The starting design is a 63-residue, three-helix minibinder against a DUF1997 domain-containing protein from Pentapetalae.

Target: MAISELGGAYLAPCRQPLLPCWTSGRSKWGWPKQQRRFLRWHAASHRGEAAAGKEASTYKSRIATDIPLYESPGASFDRYLEDKPRVFQAIFPDNRRSQQLNEEEWRIQMLPIQFLFLTVRPVIDMRLRCKSRGRDYPPQIPQDVSKVLELDITRWELQGLDSILQPSHFALGVKGALYPDRHGTRNRLKGQLEMSMSFVLPPMLALVPADVLQSVAESVLTRLVENMKHKVNGSLLADYSKFKREQPREPL

Starting binder: SGDDEDFELLFEFVLFILAASSLKNPRELLRFLDEAIRRAPGNPDLRRFFARFRDAVRRAARQ

Co-folded model of the target and the binder:
Amino acid sequence: MAISELGGAYLAPCRQPLLPCWTSGRSKWGWPKQQRRFLRWHAASHRGEAAAGKEASTYKSRIATDIPLYESPGASFDRYLEDKPRVFQAIFPDNRRSQQLNEEEWRIQMLPIQFLFLTVRPVIDMRLRCKSRGRDYPPQIPQDVSKVLELDITRWELQGLDSILQPSHFALGVKGALYPDRHGTRNRLKGQLEMSMSFVLPPMLALVPADVLQSVAESVLTRLVENMKHKVNGSLLADYSKFKREQPREPL
Amino acid sequence: SGDDEDFELLFEFVLFILAASSLKNPRELLRFLDEAIRRAPGNPDLRRFFARFRDAVRRAARQ
């Protein structure tokens, strides 16, 4: 753990300035002018001077999974799900950039992203909650399921922007659930994941036909839900197999 | 794939939307899209998405 965090210190993403990259840009078409207009527009939006397109548009993508679940005596999947730090690390294995905040929440700091004149480090707070006894289950999950692991995003930000410049007109949503289903003759691991984004359209993007924008936004979200599905079906199940091998088979 | 790759496309799209607030006219939008396609961080999906936007804007401008 500590050695992994010190590895980041030698590469020093925390020491690299996140803001000055725009002055070192090599574009010939005027990044400083675009940055000044971005800052002016963003400040006006913060003061309630709306961008064109006052109404937010919302895009979603959803996936459901249903795969075989092989449990062993003394190592139920319910018991595995209770170890939330282990489950989180199985889904998000790079612990150099994740920090547990409390019993239910983790903060993921991404590497810096430069896009045109913007340089930011995205930060995402994720929450894992175990629910049982049918209490507060998502609507599509049967009430007699023994345990449900829920995943959601509680907060995100773009580090490298002043707080006044944070994208107040952009909302991201993640809602996932994973549970054992033992109703049939074979046990199943069932999952569902929905991702969403909402934003007020910048004025010039109104020139993009709405169906193209919708298709692209949905494709971005679909790629993300598919990536998360592969992590659960691959990395999480591999770690559960390891968990089963670690459990002693001794009487209590 | 790493944790960054899981969210990288999403946040690159977020940054694209935010950066577009600086655009004043269709000529700037087309230049912005051309630059975004050229500079996309080695992500073929993102490059494809920007090309779809550019093609759609070009078609709308001809009408």
């Amino acid at each position: 753990m500590a050695i992994s965090e010190l590895g980041g210190a030698y590469l020093a993403p925390c020491r690299q300035p996140l803001l000055p990259c725009w002055t070192s840009g090599r574009s010939k078409w005027g990044w400083p002018k675009q940055q000044r207009r971005f800052l002016r527009w963003h400040a006006a939006s913060h003061r309630g001077e709306a961008a064109a397109g006052k109404e937010a548009s919302t895009y979603k993508s959803r996936i459901a999974t249903d795969i075989p679940l092989y449990e062993s005596p003394g190592a139920s999947f319910d018991r595995y799900l209770e170890d939330k730090p282990r489950v989180f690390q199985a889904i998000f294995p790079d612990n150099r950039r994740s920090q547990q905040l409390n019993e239910e929440e983790w903060r993921i700091q991404m590497l810096p992203i430069q896009f045109l004149f913007l340089t930011v480090r995205p930060v995402i707070d994720m929450r894992l909650r175990c629910k049982s006894r049918g209490r507060d289950y998502p609507p599509q999950i049967p009430q007699d399921v023994s345990k449900v692991l829920e995943l959601d995003i509680t907060r995100w930000e773009l580090q490298g922007l002043d707080s006044i410049l944070q994208p107040s007109h952009f909302a991201l949503g993640v809602k996932g659930a994973l549970y054992p289903d033992r109703h049939g003759t074979r046990n199943r691991l069932k999952g569902q994941l929905e991702m969403s984004m909402s934003f007020v359209l910048p004025p010039m993007l109104a020139l993009v036909p709405a169906d193209v924008l919708q298709s692209v936004a949905e494709s971005v979200l679909t790629r993300l839900v598919e990536n998360m599905k592969h992590k659960v079906n691959g990395s999480l199940l591999a770690d559960y197999s390891k968990f089963k091998r670690e459990q002693p088979r001794e009487p209590l | 794939s790493g944790d960054d790759e899981d969210f990288e496309l999403l946040f690159e799209f977020v940054l694209f939307i935010l950066a577009a607030s600086s655009l004043k006219n269709p000529r700037e939008l087309l230049r912005f899209l051309d630059e975004a396609i050229r500079r996309a961080p080695g992500n073929p999906d993102l490059r494809r998405f920007f090309a779809r936007f550019r093609d759609a804007v070009r078609r709308a401008a001809r009408q």

Helix 1 of the binder lays Phe7, Leu10, Phe11 and Phe13 against a hydrophobic surface formed by the target's strands and a neighbouring helix. Helix 3 brings Phe49 and Phe53 to the target stretch from Val208 to Val220, while helix 2 reaches target Leu116. All structures here are computed, and every change in binding is a model's estimate of interface quality, not a measurement. Mutations are always in the binder, each made on the incumbent, the best design so far.

## Mutant 1: p.Leu9Glu

Binder Leu9, in helix 1, rests against target Val220 and Arg223. Glutamate here is predicted to be helpful, and the mutant becomes the incumbent. Glu9 gives up Val220 but forms a salt bridge with Arg223, and the pose shifts, bringing binder Val14 against target Trp156. An acid probably suits the arginine's charged tip better than leucine does.

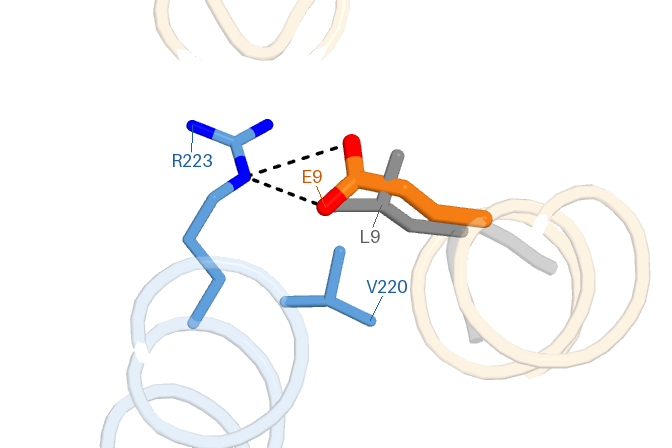
Close-up of p.Leu9Glu, with the old side chain gray, the new one orange, and target Val220 and Arg223 blue. Here and below, any dashes link polar atoms that lie close in one sampled model; the description keeps to bonds found in a majority of the models.

## Mutant 2: p.Asp6Ser + p.Ala36Leu

In helix 1, Asp6 touches target Leu224 and hydrogen-bonds to Asn227; in helix 2, Ala36 meets target Phe115. The pair is predicted to be helpful and joins Glu9 in the incumbent. Ser6 keeps the hydrogen bond and adds contact with target Arg223, which gains a salt bridge to binder Glu5. Leu36 stays on Phe115 and may cover the ring more fully, but neither mutation can be credited alone.

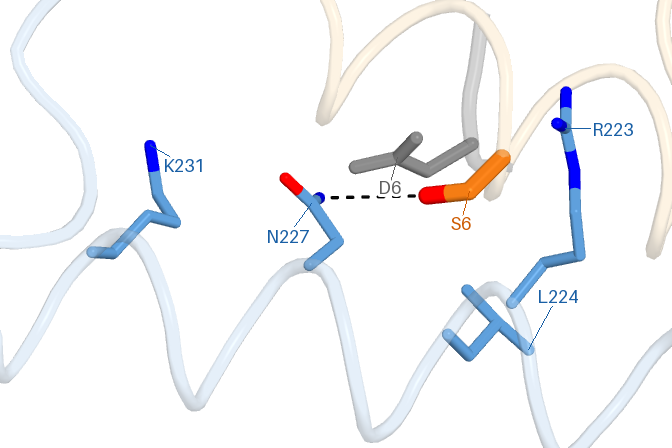
The p.Asp6Ser site with target Arg223, Leu224, Asn227 and Lys231.

## Mutant 3: p.Gly42Leu

Gly42, in the binder loop before helix 3, only grazes target Arg223. The change is predicted to be very harmful and is dropped. Leu42 finds no lasting partner, and the bonds from binder Glu5 and Ser6 to target Arg223 and Asn227 disappear. The loop may need glycine's backbone freedom.

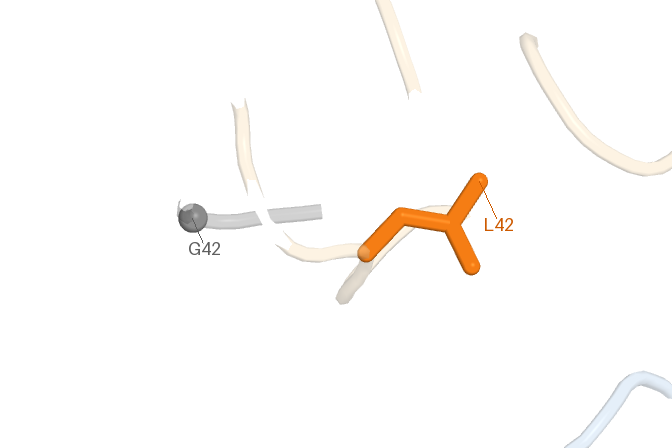
The p.Gly42Leu site, with the old binder laid onto the new pose and no target residue near enough to draw.

## Mutant 4: p.Ser21Gly

Near the end of helix 1, Ser21 lies against target Pro202. Removing its side chain is predicted to be harmless, but brings no gain, so the incumbent stands. Gly21 merely brushes target Trp41 and Pro202, suggesting that the serine's contact contributes little.

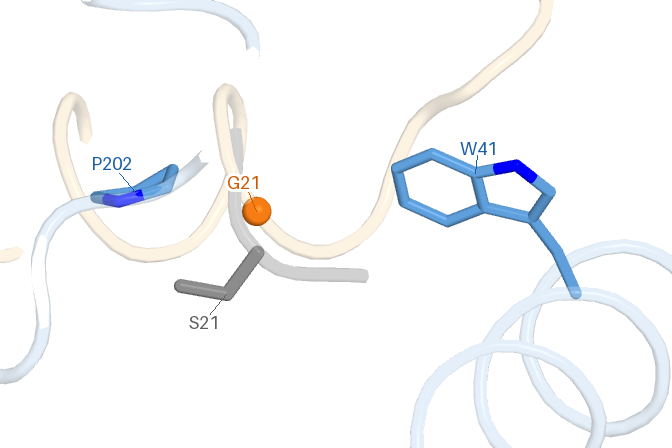
The p.Ser21Gly site beside target Trp41 and Pro202.

## Mutant 5: p.Leu36Ile + p.Phe49Met

Binder Leu36 touches target Phe115, while Phe49 in helix 3 spans target Val208, Val212, Leu213 and Val216. Predicted to be strongly harmful, the pair is discarded. The pose shifts, and Ile36 retains Phe115 and adds target Leu116, but Met49 holds only Val216. Losing the ring's broad coverage is a plausible cause, although isoleucine also fits helices less readily than leucine.

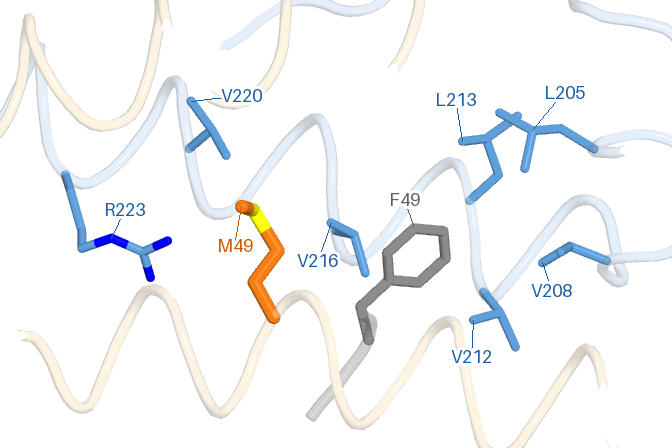
The p.Phe49Met site among target residues including Val208, Val212, Leu213 and Val216.

## Mutant 6: p.Lys24Glu + p.Pro26Ala

Neither Lys24, in the binder's first loop, nor Pro26, at the start of helix 2, has a stable target contact. The prediction is that the pair is very harmful, and it is not kept. Both new residues skim target Met204, while the binder moves and its Asn43 loses a hydrogen bond to target Ser219. The local contacts do not explain this; proline may help set the turn between helices.

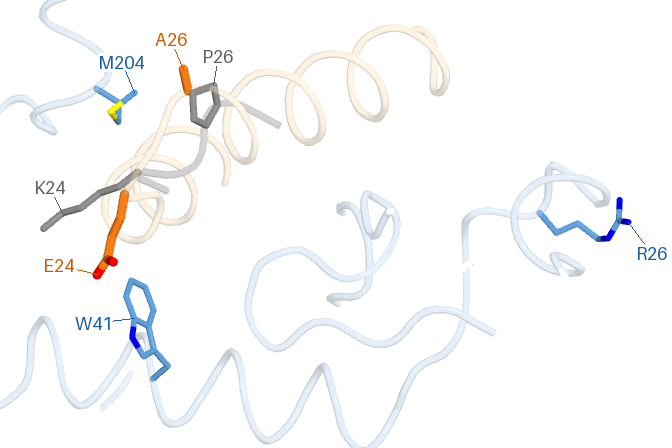
The p.Lys24Glu + p.Pro26Ala sites with target Arg26, Trp41 and Met204.

## Mutant 7: p.Gly2Pro + p.Lys24Glu

Gly2 opens helix 1 and, like binder Lys24, has no regular partner on the target. This combination is predicted to be harmless, leaving the incumbent in place. Pro2 takes over binder Asp3's backbone hydrogen bond to target Asn227, and Glu24 stays free. Tolerance of Glu24 here points to p.Pro26Ala as the likelier problem in mutant 6.

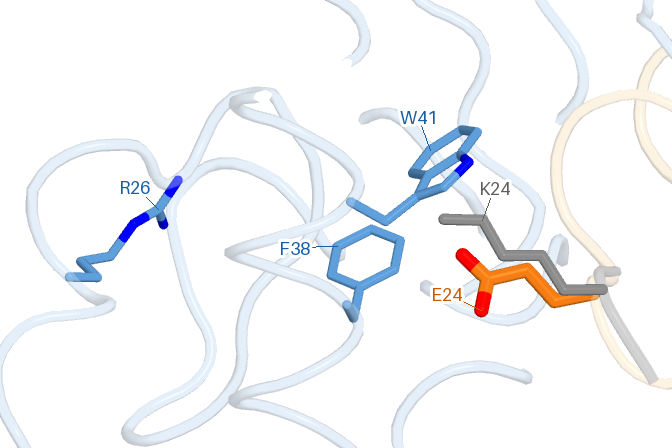
The p.Lys24Glu site with target Arg26, Phe38 and Trp41.

## Mutant 8: p.Glu35Arg

From helix 2, Glu35 contacts target Phe115 and Leu116 and hydrogen-bonds to the latter's backbone. Reversing the charge is predicted to be harmless, though it is not carried forward. Arg35 leans on target Gln114 instead, so the acid and its hydrogen bond both seem dispensable.

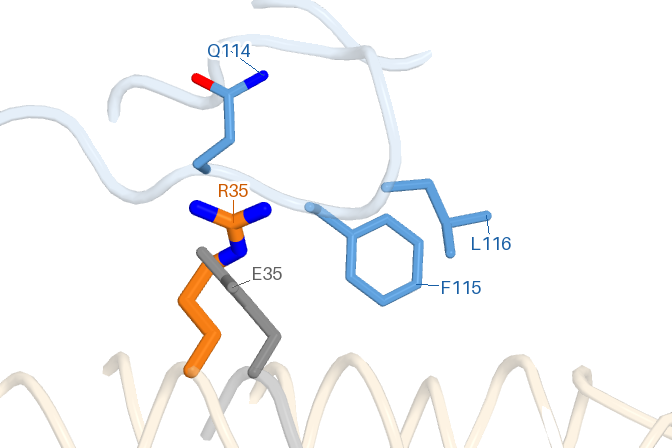
The p.Glu35Arg site beside target Gln114, Phe115 and Leu116.

## Mutant 9: p.Asn43Gln

Binder loop residue Asn43 hydrogen-bonds to target Ser219 and touches Arg223. Lengthening it by one methylene is predicted to be severely harmful, so asparagine stays. Gln43 has no consistent target contact, the pose shifts, and binder Glu5 loses its salt bridge to Arg223. The shorter amide probably has just the reach needed to anchor this loop.

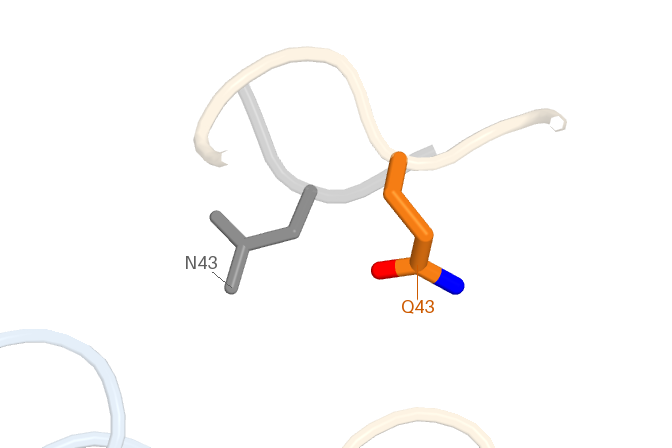
The p.Asn43Gln site, with the old binder overlaid on the new pose and no target residue within drawing range.

## Mutant 10: p.Ser6Asp + p.Glu9Leu

Binder Ser6 contacts target Arg223, Leu224 and Asn227, and Glu9 pairs with that arginine. Restoring both starting residues is predicted to be harmful, and the incumbent holds. In a shifted pose, Leu9 returns to target Val220 and Arg223. Asp6 forms a salt bridge with Arg223 but lacks the hydrogen bond to Asn227. That bridge apparently cannot replace those lost from binder Glu5 and Glu9.

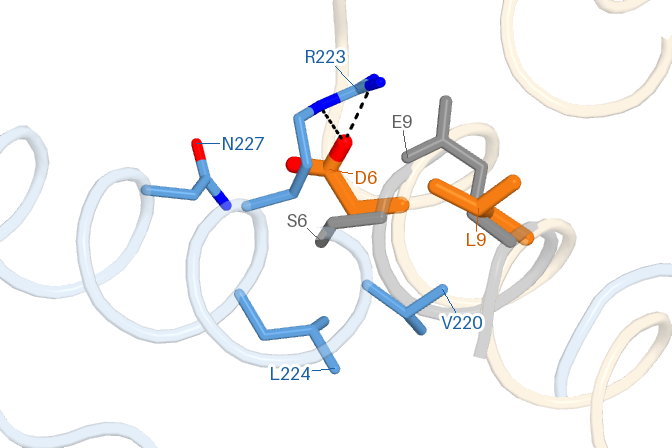
The p.Ser6Asp + p.Glu9Leu sites with target Val220, Arg223, Leu224 and Asn227.

## Mutant 11: p.Glu9Val + p.Phe53Gln

Binder Glu9 bridges to target Arg223, and Phe53 in helix 3 covers target Met204, Leu205 and Val208. Together the mutations are predicted to be highly harmful, and neither is retained. Val9 touches target Val220, while Gln53 keeps only Leu205. The lost charge pair, the polar amide on a greasy patch, or both could be responsible.

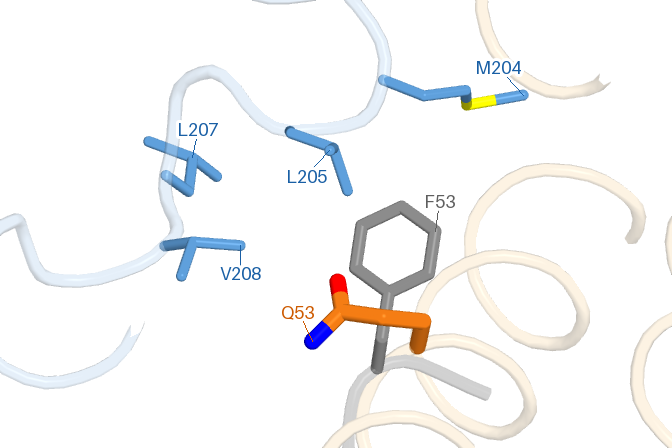
The p.Phe53Gln site with target Met204, Leu205, Leu207 and Val208.

## Mutant 12: p.Glu35Phe + p.Arg52Phe

Binder Glu35 sits by target Phe115 and Leu116, and Arg52 in helix 3 meets target Val212. The double mutation is predicted to be harmless and does not displace the incumbent. Phe35 contacts target Gln114, and Phe52 reaches target Val208 and Pro209. The rings seem to exchange contacts without net benefit.

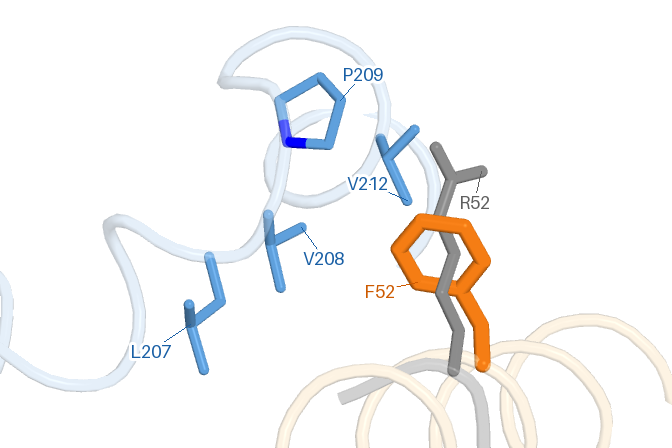
The p.Arg52Phe site with target Leu207, Val208, Pro209 and Val212.

## Mutant 13: p.Ala19Glu + p.Phe49Trp

Ala19 in helix 1 scarcely reaches target Leu165, whereas binder Phe49 occupies the target patch from Val208 to Val216. This mutant is set aside because the changes are predicted to be harmful. The binder shifts, with Glu19 meeting target Phe38 and Trp49 lying on target Val216, Ser219 and Val220. As methionine also abandons most of the patch, phenylalanine's shape may matter, though Glu19 could share the blame.

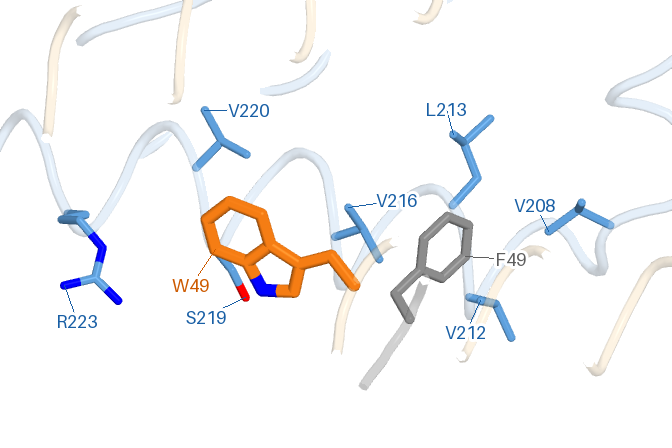
The p.Phe49Trp site among target residues including Val212, Val216, Ser219 and Val220.

## Mutant 14: p.Phe32Lys + p.Asn43Asp

Phe32 in helix 2 nestles among target Phe115, Leu116 and Leu165, and binder Asn43 bonds to target Ser219. Replacing both is predicted to be very harmful; the incumbent remains. In the altered pose, Lys32 retains only Leu116, and Asp43 trades its hydrogen bond for a salt bridge to target Arg223. That charge pair probably cannot offset the lost packing and loop anchor, whose effects are not separated here.

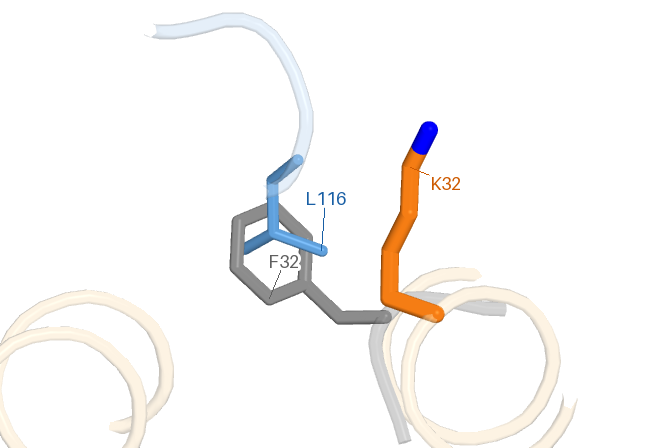
The p.Phe32Lys site near target Leu116, with the old binder laid onto the new pose.

## Mutant 15: p.Leu18His + p.Leu46Phe

Leu18 in helix 1 makes glancing contacts, including target Leu161 and Leu165, while Leu46 in helix 3 rests on target Val216 and Val220. The pair is predicted to be strongly harmful and is rejected. His18 hydrogen-bonds to Leu165's backbone and touches target Pro167 and His169, and Phe46 keeps the leucine's partners. Either the new bond or the bulkier ring may drive the accompanying shift, which separates binder Glu5 and Ser6 from target Arg223.

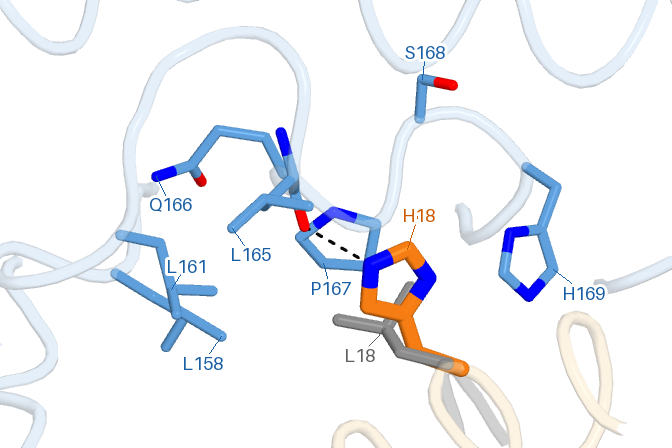
The p.Leu18His site with target residues including Leu165, Pro167 and His169.

## Mutant 16: p.Ile17Val

Ile17 in helix 1 presses against target Phe170 and Phe199. Trimming it is predicted to be harmless, with no advantage over the incumbent. Val17 reaches both rings, so the extra carbon appears unnecessary.

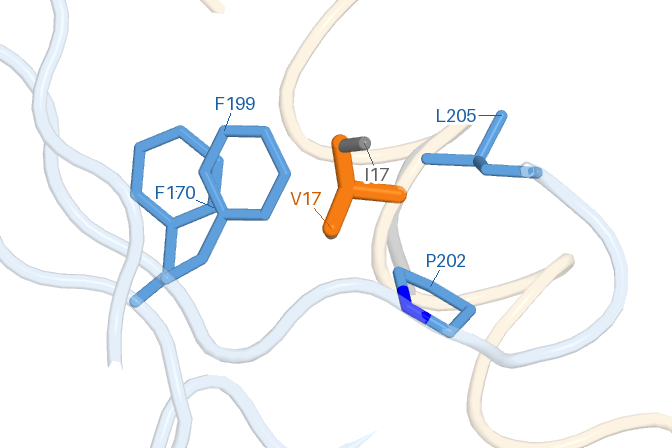
The p.Ile17Val site with target Phe170, Phe199, Pro202 and Leu205.

## The final design and what the target favors

The best design is mutant 2, carrying p.Asp6Ser + p.Glu9's parent mutation p.Leu9Glu + p.Ala36Leu. It is predicted to bind better than the start, with a confidently modelled interface.

Final binder: SGDDESFEELFEFVLFILAASSLKNPRELLRFLDELIRRAPGNPDLRRFFARFRDAVRRAARQ

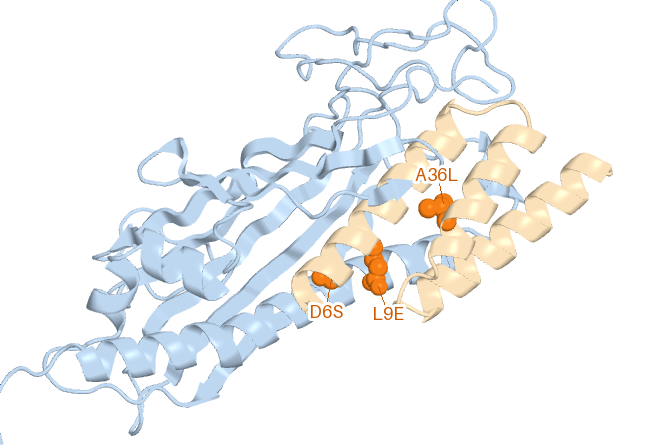
The final complex, with the target pale blue, the binder pale orange, and side chains that differ from the start as orange spheres.

The predictions favor a broad hydrophobic face with a polar edge. Binder Phe7, Leu10, Phe11, Phe13 and Val14 form the modelled core, although no mutant tests them, and position 17 accepts isoleucine or valine. Around them, the favored arrangement has binder Phe32 and Leu36 on target Phe115, and binder Leu46, Phe49 and Phe53 along the target from Met204 to Val220. Replacing these is disfavored, though that evidence comes entirely from paired mutations.

At the edge, the models prefer an acid at binder position 9 facing target Arg223, the small polar Ser6 by target Asn227, and the short amide of Asn43 on target Ser219. Binder positions 2, 21, 24, 35 and 52 look tolerant of the changes tried. The predictions argue against a hydrophobic residue at position 9, a bulky replacement for Gly42, a longer side chain at 43 and, less certainly, removing Pro26: even residues that hardly meet the target may hold the binder in its preferred pose.